The target was a 3-hydroxyacyl-[acyl-carrier-protein] dehydratase from Actinophytocola, or possibly one domain of it: MLLLDEVTGLVTGQRLTATRTAVAGEPWGPAPLVESWCQAAGVLALHGTDPAPGRVLLLGAVHGAELAGAVAPGDVVEHRVTLSRADPGSAVLTGESVVDGRVVLLVRRVVVAVREREAADG

The starting binder was a nanobody of 125 residues: QVQLQESGGGLVQAGGSLRLSCAASGRTSIILSDGWFRQAPGKEREFVATINKFDLKTYYTDSVKGRFTISRDNAKNTVYLQMNSLKPDDTAVYYCAAQTPNSLDPWSKEDYGYWGQGTQVTVSS

Both chains are numbered sequentially, without an antibody numbering scheme. The site on the target comprised helical residues (Gln39, Gly42, Val43, Leu46, His47), strand residues (Asp5, Glu6, Val7, Leu10, Arg20, Val56, Leu57) and loop residues (Met1, Leu2, Leu4, Thr49 through Pro53, Arg117).

All structures and outcomes here were computed, and none was confirmed by experiment. Each step edited the best design so far, called the parent, and was judged against it. The first parent, the starting nanobody, could not be placed on the target with confidence.

Step 1, P101S/L104G, was computed to be unfavorable. Both edits lay in CDR3, where they removed a rigid ring and a hydrophobic side chain. Such changes tend to loosen a loop, but neither design had a reliable pose in which to examine the effect.

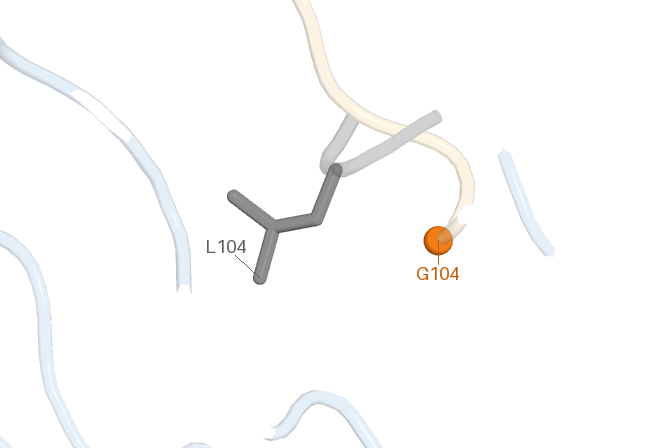
L104G with the old binder laid onto the new pose, colored as in all close-ups (old side chain gray, new orange, target blue), though here no target residue is near enough to draw. Each close-up shows one of several predicted models, with close polar atoms joined by dashes; the discussion ignores those that don't recur across predictions.

In step 2, D55F/D111Q was predicted to be harmful. The binder gave up a negative charge in CDR2 for an aromatic ring, and another in CDR3 for a neutral amide. Its placement remained uncertain.

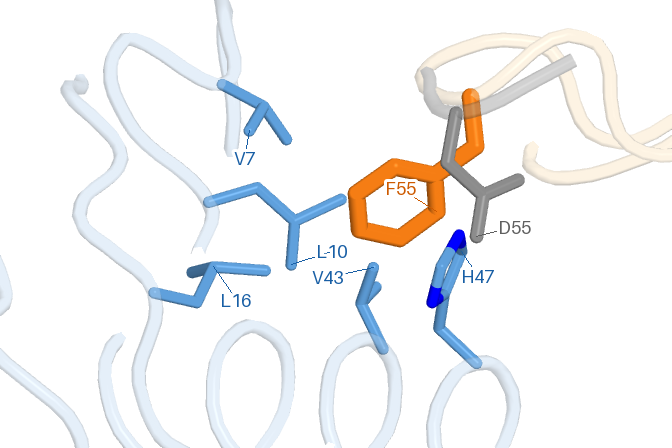
D55F with target Val7, Leu10, Leu16, Val43 and His47.

Step 3 tried F54N/D105A, which was computed to be unfavorable. CDR2 traded an aromatic ring for a small polar group, and CDR3 lost a carboxylate. There were no dependable contacts to explain the result.

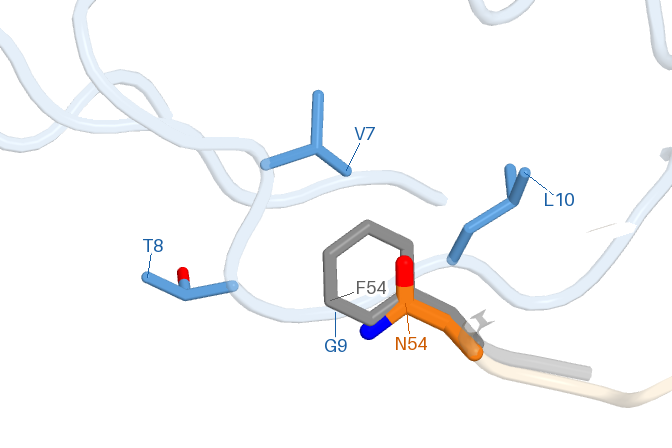
F54N with target Val7, Thr8, Gly9 and Leu10, the old binder laid onto the new pose.

L32F/P101N, in step 4, was predicted to be harmful. It enlarged a hydrophobic side chain in CDR1 and replaced a CDR3 proline with a more flexible, polar residue. The model still found no convincing way to dock the binder.

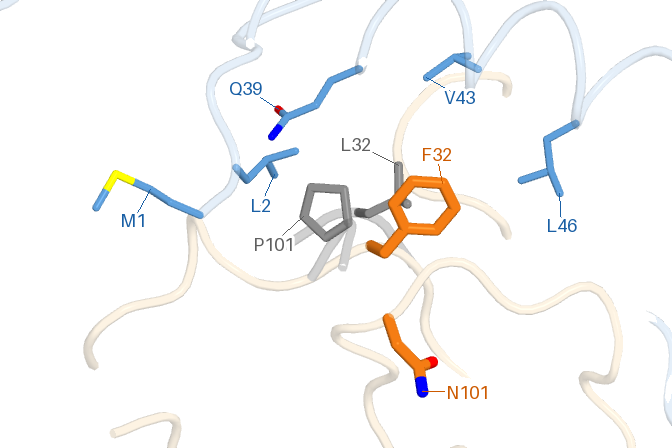
L32F and P101N with target Met1, Leu2, Gln39, Val43 and Leu46.

For step 5, I30F/L104M, the computed effect was unfavorable. Both positions stayed hydrophobic, with a ring in CDR1 and a pliable, unbranched chain in CDR3, but reshaping them did not establish an interface.

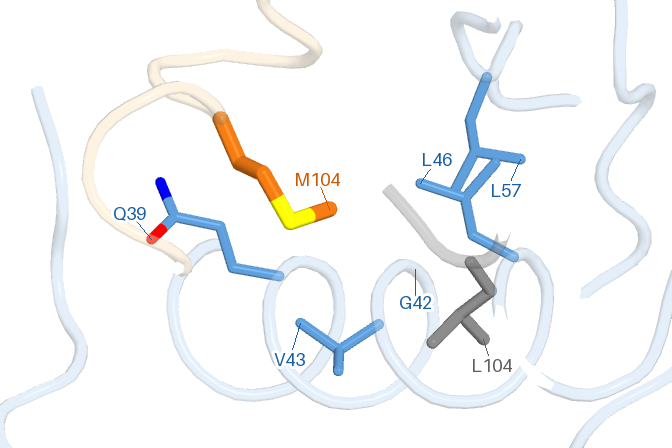
L104M with target Gln39, Gly42, Val43, Leu46 and Leu57, the old binder laid onto the new pose.

Step 6, F54Y/L104M, was predicted to be harmful as well. It paired the same methionine with a hydroxyl added to the CDR2 ring, and the pose stayed unresolved. Because the methionine was never tried alone, its share of either result was unknown.

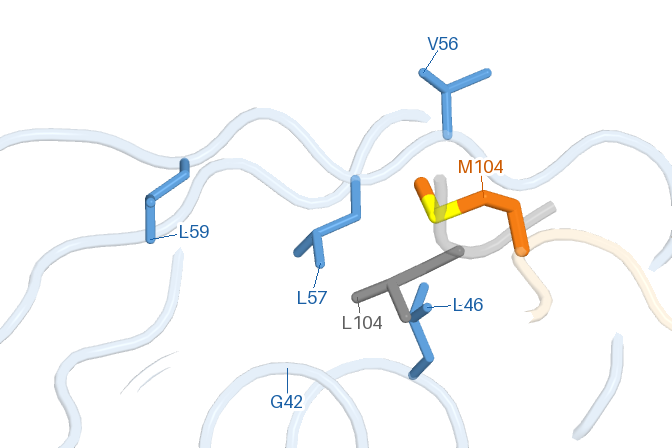
L104M with target Gly42, Leu46, Val56, Leu57 and Leu59.

In step 7, I31Y/D55Q was computed to be unfavorable. A tyrosine in CDR1 and a glutamine in CDR2 offered new hydrogen-bonding groups, but no trustworthy pose showed partners for them.

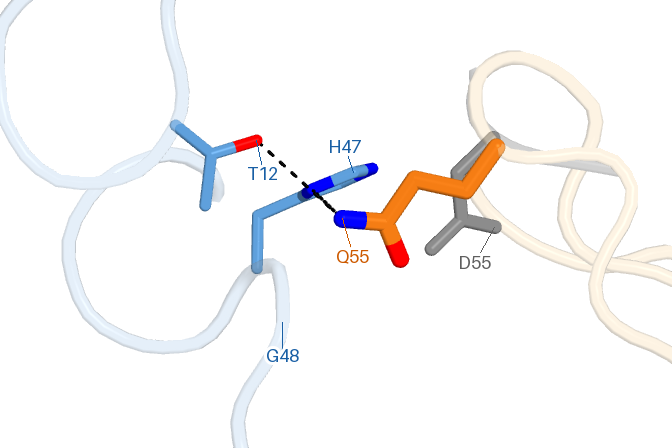
D55Q with target Thr12, His47 and Gly48, the old binder laid onto the new pose.

Step 8 introduced L32Y/D55W and was predicted to be harmful. Large aromatic side chains went into both CDR1 and CDR2 without settling the binder on the target. Added aromatic surface was evidently not sufficient in itself.

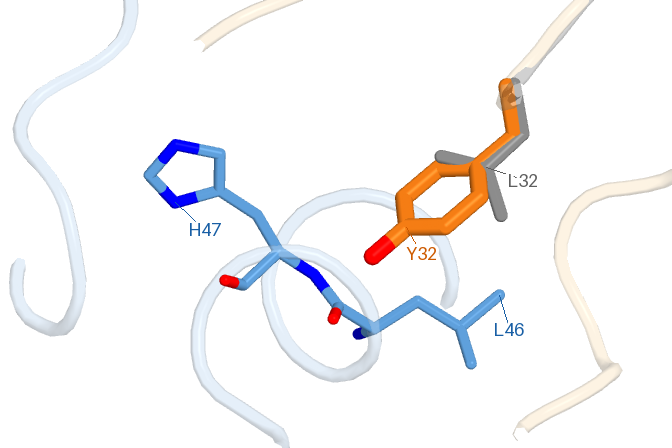
L32Y with target Leu46 and His47, the old binder laid onto the new pose.

Step 9, N52F/P106I, was computed to be strongly favorable, and a confident pose appeared. In CDR2, Phe52 lay against target Leu46, His47 and Pro51, while in CDR3, Ile106 also rested on Pro51. A phenyl ring suits leucine, histidine and proline surfaces better than a small amide does, so the two new side chains plausibly formed a shared hydrophobic anchor. Removing the proline may also have let CDR3 change shape. The credit could not be divided, and both edits passed into the new parent.

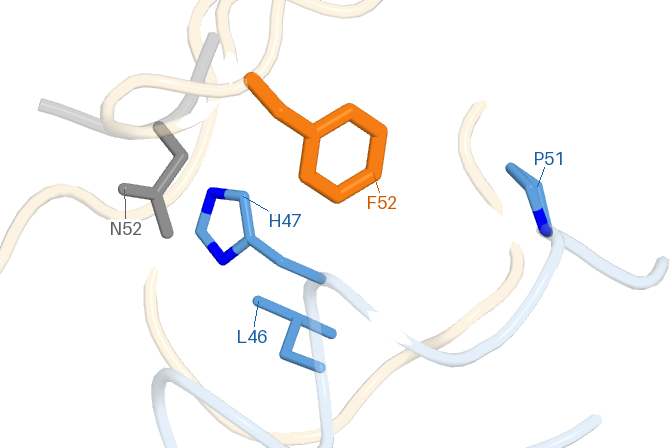
N52F with target Leu46, His47 and Pro51.

In step 10, K57R/N102A was predicted to be harmful. Lys57 in CDR2 had no consistent target partner, whereas Arg57 hydrogen-bonded to the backbone of target His47 and Thr49. In CDR3, Asn102 had packed against target Leu57 and shared a main-chain hydrogen bond with it, but Ala102 only grazed Leu2 and Gln39.

The whole binder also shifted. Its Arg27 gained a salt bridge to target Asp5 but approached the like-charged Arg20, and its Ser29 bonded to the Asp5 backbone. Meanwhile, binder Phe52 left Pro51, and binder Phe54 left Val43 and His47. The lost packing may have outweighed the new polar contacts, and the parent was kept.

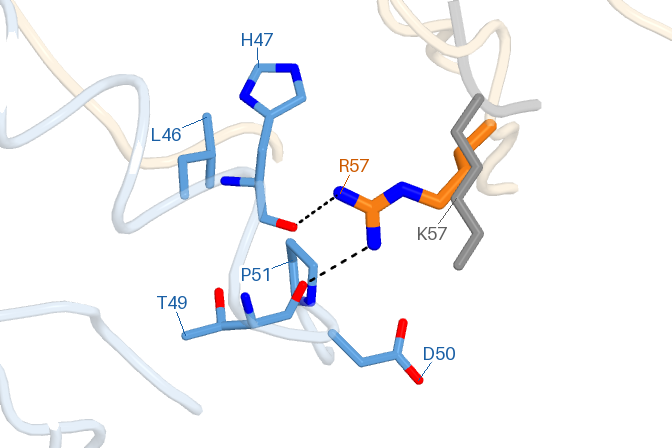
K57R with target Leu46, His47, Thr49, Asp50 and Pro51.

The computed effect of step 11, L32F/D105E, was strongly unfavorable. In the parent, binder Leu32 sat against the target helix at Val43 and Leu46. Binder Asp105 touched Pro53, hydrogen-bonded to the Gly54 backbone and formed a salt bridge with Arg117. Both replacements kept the general chemistry but added size, and the variant could no longer be placed reliably. A bulkier ring may have crowded the helix, or a longer acid may have overshot its partners.

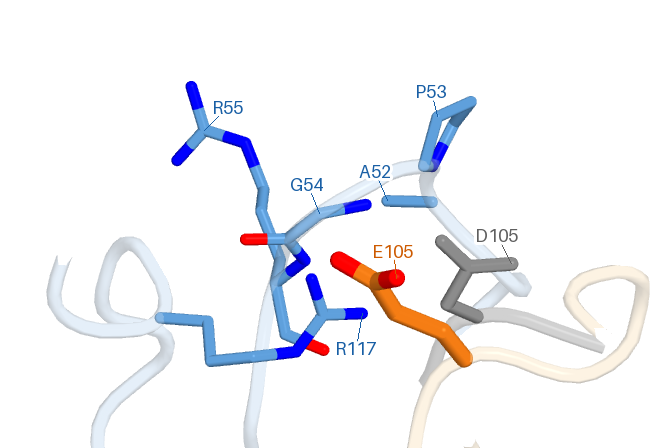
D105E with target Ala52, Pro53, Gly54, Arg55 and Arg117, the variant laid onto the parent's pose.

S103P/L104V, in step 12, was predicted to be very harmful. Binder Ser103 had only brushed the target, but its neighbor Leu104 nestled among Thr49, Pro51, Arg55, Val56 and Val114, with main-chain hydrogen bonds to Ala52 and Arg55. Valine has a shorter reach, and an adjacent proline restricts the backbone. Either could have disturbed this arrangement and explained why the pose became uncertain.

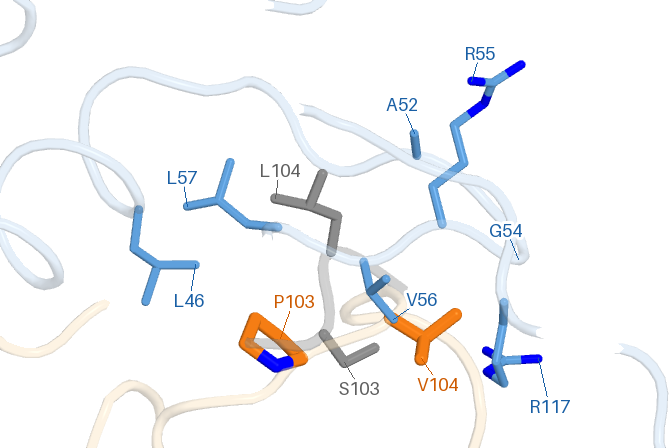
L104V and S103P with target Leu46, Ala52, Gly54 through Leu57 and Arg117, the variant laid onto the parent's pose.

Step 13, D55T/I106W, was computed to be strongly unfavorable. Binder Asp55 had hydrogen-bonded to target Thr12 and leaned on His47, while Ile106 covered Pro51. No dependable pose survived the edits. Threonine may not have reproduced the carboxylate's bond, or tryptophan may have been too large for the space beside Pro51.

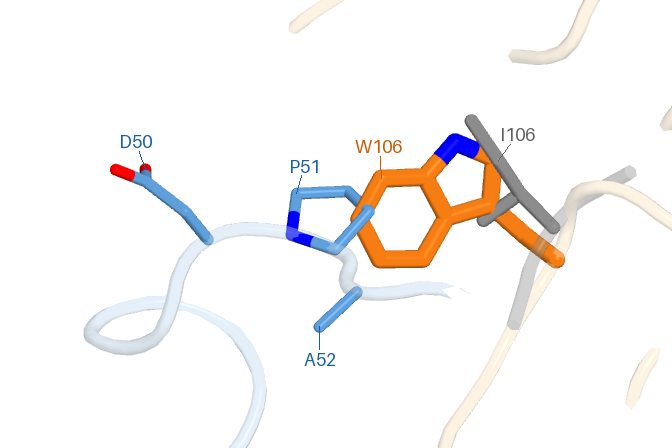
I106W with target Asp50, Pro51 and Ala52, the variant laid onto the parent's pose.

In step 14, K53T/L104E was predicted to be very harmful, and confidence in the pose was lost. Lys53 in CDR2 had made only glancing contact with target His47, so the more likely cause was the charge placed where Leu104 had met largely nonpolar surface. Burying a carboxylate costs it favorable contact with water, although this edit was not tested alone.

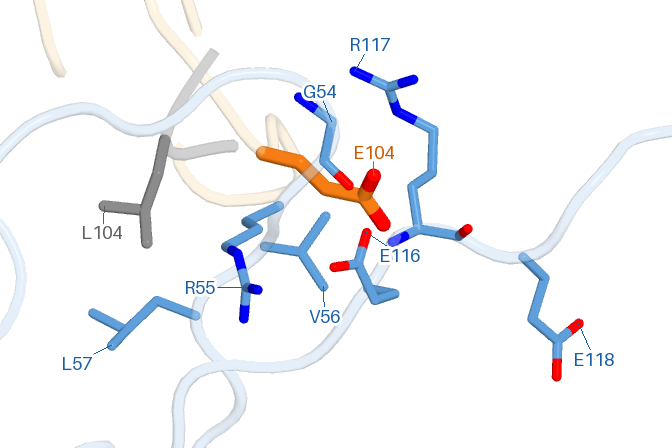
L104E with target Gly54 through Leu57 and Glu116 through Glu118, the variant laid onto the parent's pose.

Step 15 combined K57R/Q99L and was computed to be favorable. Binder Arg57 hydrogen-bonded to the backbone of target Leu46 and Thr49, where lysine had held no lasting contact. Arginine's broad guanidinium group is well suited to the carbonyls exposed at the end of a helix. Position 99 in CDR3 had no persistent target contact as glutamine or leucine, so any effect there was presumably indirect.

The pose moved as well. Binder Ser29 bonded to the target's Asp5 backbone, Ile30 packed against Asp5, and Phe54 reached Leu10. In exchange, binder Phe52 left Pro51, Phe54 left Val43, and Asp55 left His47. Since K57R had also been part of the unfavorable step 10, its new bonds did not guarantee a gain. Both edits were carried forward.

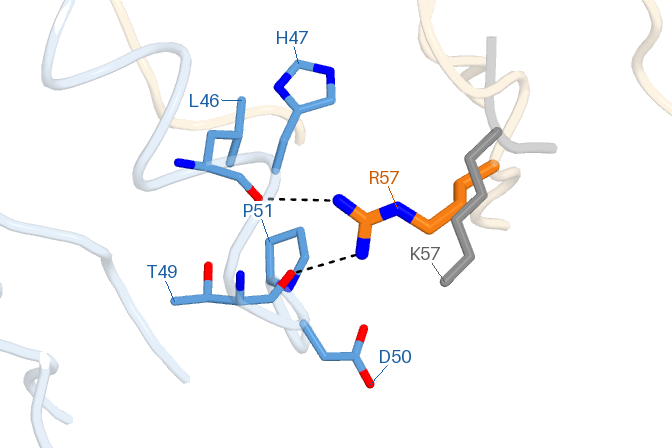
K57R with target Leu46, His47, Thr49, Asp50 and Pro51.

In step 16, I30V/N102A was predicted to be helpful. Val30 in CDR1 kept the isoleucine's contacts with target Leu2 and Asp5, and Ala102 kept the asparagine's contact with Leu2. Binder Arg57 lost its bond to the Leu46 backbone, so the contacts offered no clear reason for the gain. Context may have mattered: in step 10, N102A had been made in a parent where Asn102 engaged target Leu57, whereas this parent had no such interaction to lose. The variant became the parent.

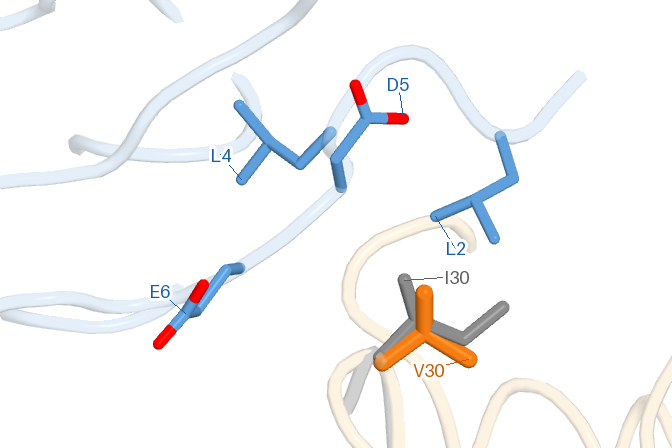
I30V with target Leu2, Leu4, Asp5 and Glu6.

Step 17, P101V/I106V, was computed to be strongly unfavorable. Binder Pro101 had fitted against target Leu2, Leu4 and Val43, but Val101 made no sustained contact. Val106 still touched Pro51, which pointed to the loss of the proline, with its packing and its hold on the loop's shape, as the likelier cause.

Elsewhere, binder Val30 lost target Asp5, Arg57 lost its bond to the His47 backbone, and Tyr59 lost its bond to Asp50. New packing of binder Leu32 on Leu46 and Phe52 on Pro51, together with a salt bridge from Arg57 to target Asp50, did not compensate.

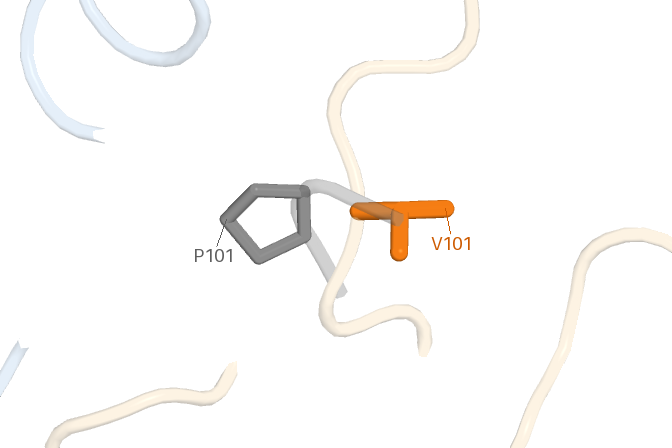
P101V with the old binder laid onto the new pose and no target residue near enough to draw.

The best design overall was therefore that of step 16, carrying I30V/N52F/K57R/Q99L/N102A/P106I. It had a confidently predicted interface and was computed to be far more favorable than the start.

Its sequence was: QVQLQESGGGLVQAGGSLRLSCAASGRTSVILSDGWFRQAPGKEREFVATIFKFDLRTYYTDSVKGRFTISRDNAKNTVYLQMNSLKPDDTAVYYCAALTPASLDIWSKEDYGYWGQGTQVTVSS

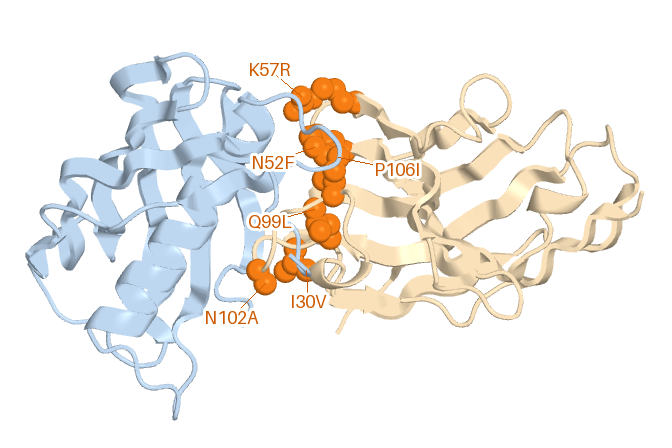
The whole final complex, with the target pale blue, the binder pale orange and the side chains that differ from the start as orange spheres.

For this target, the predictions favored hydrophobic cover over the helix and the loop after it. Binder Phe52 supplied a ring for Leu46 and His47, Phe54 another for Val7, Leu10 and His47, and Leu32 an aliphatic chain for Val43. Ile106 met Pro51, and Trp107 spanned Pro51 through Pro53. Near the target's N-terminus, the models favored compact side chains: Val30, Thr100, Pro101 and Ala102 gathered around Leu2, with Pro101 also reaching Leu4 and Val43. Binder Leu104 ended up against Gly42.

Polar groups completed the modelled interface. Binder Arg57 bonded to the backbone of His47 and Thr49, Tyr59 to Asp50, and Ser29 to the backbone of Asp5. Binder Asp105 paired with Arg117, and Arg27 with Asp5, though Arg27 remained close to the target's positive Arg20.

The predictions disfavored variants that replaced the binder's Pro101, shortened or charged Leu104, put proline at 103, or enlarged Leu32, Asp105 or Ile106. Each of those edits came with a partner, and several were judged in an earlier pose, so they stood as cautions rather than isolated effects. Overall, the models preferred closely fitted nonpolar side chains, supported by hydrogen bonds and salt bridges, to added bulk.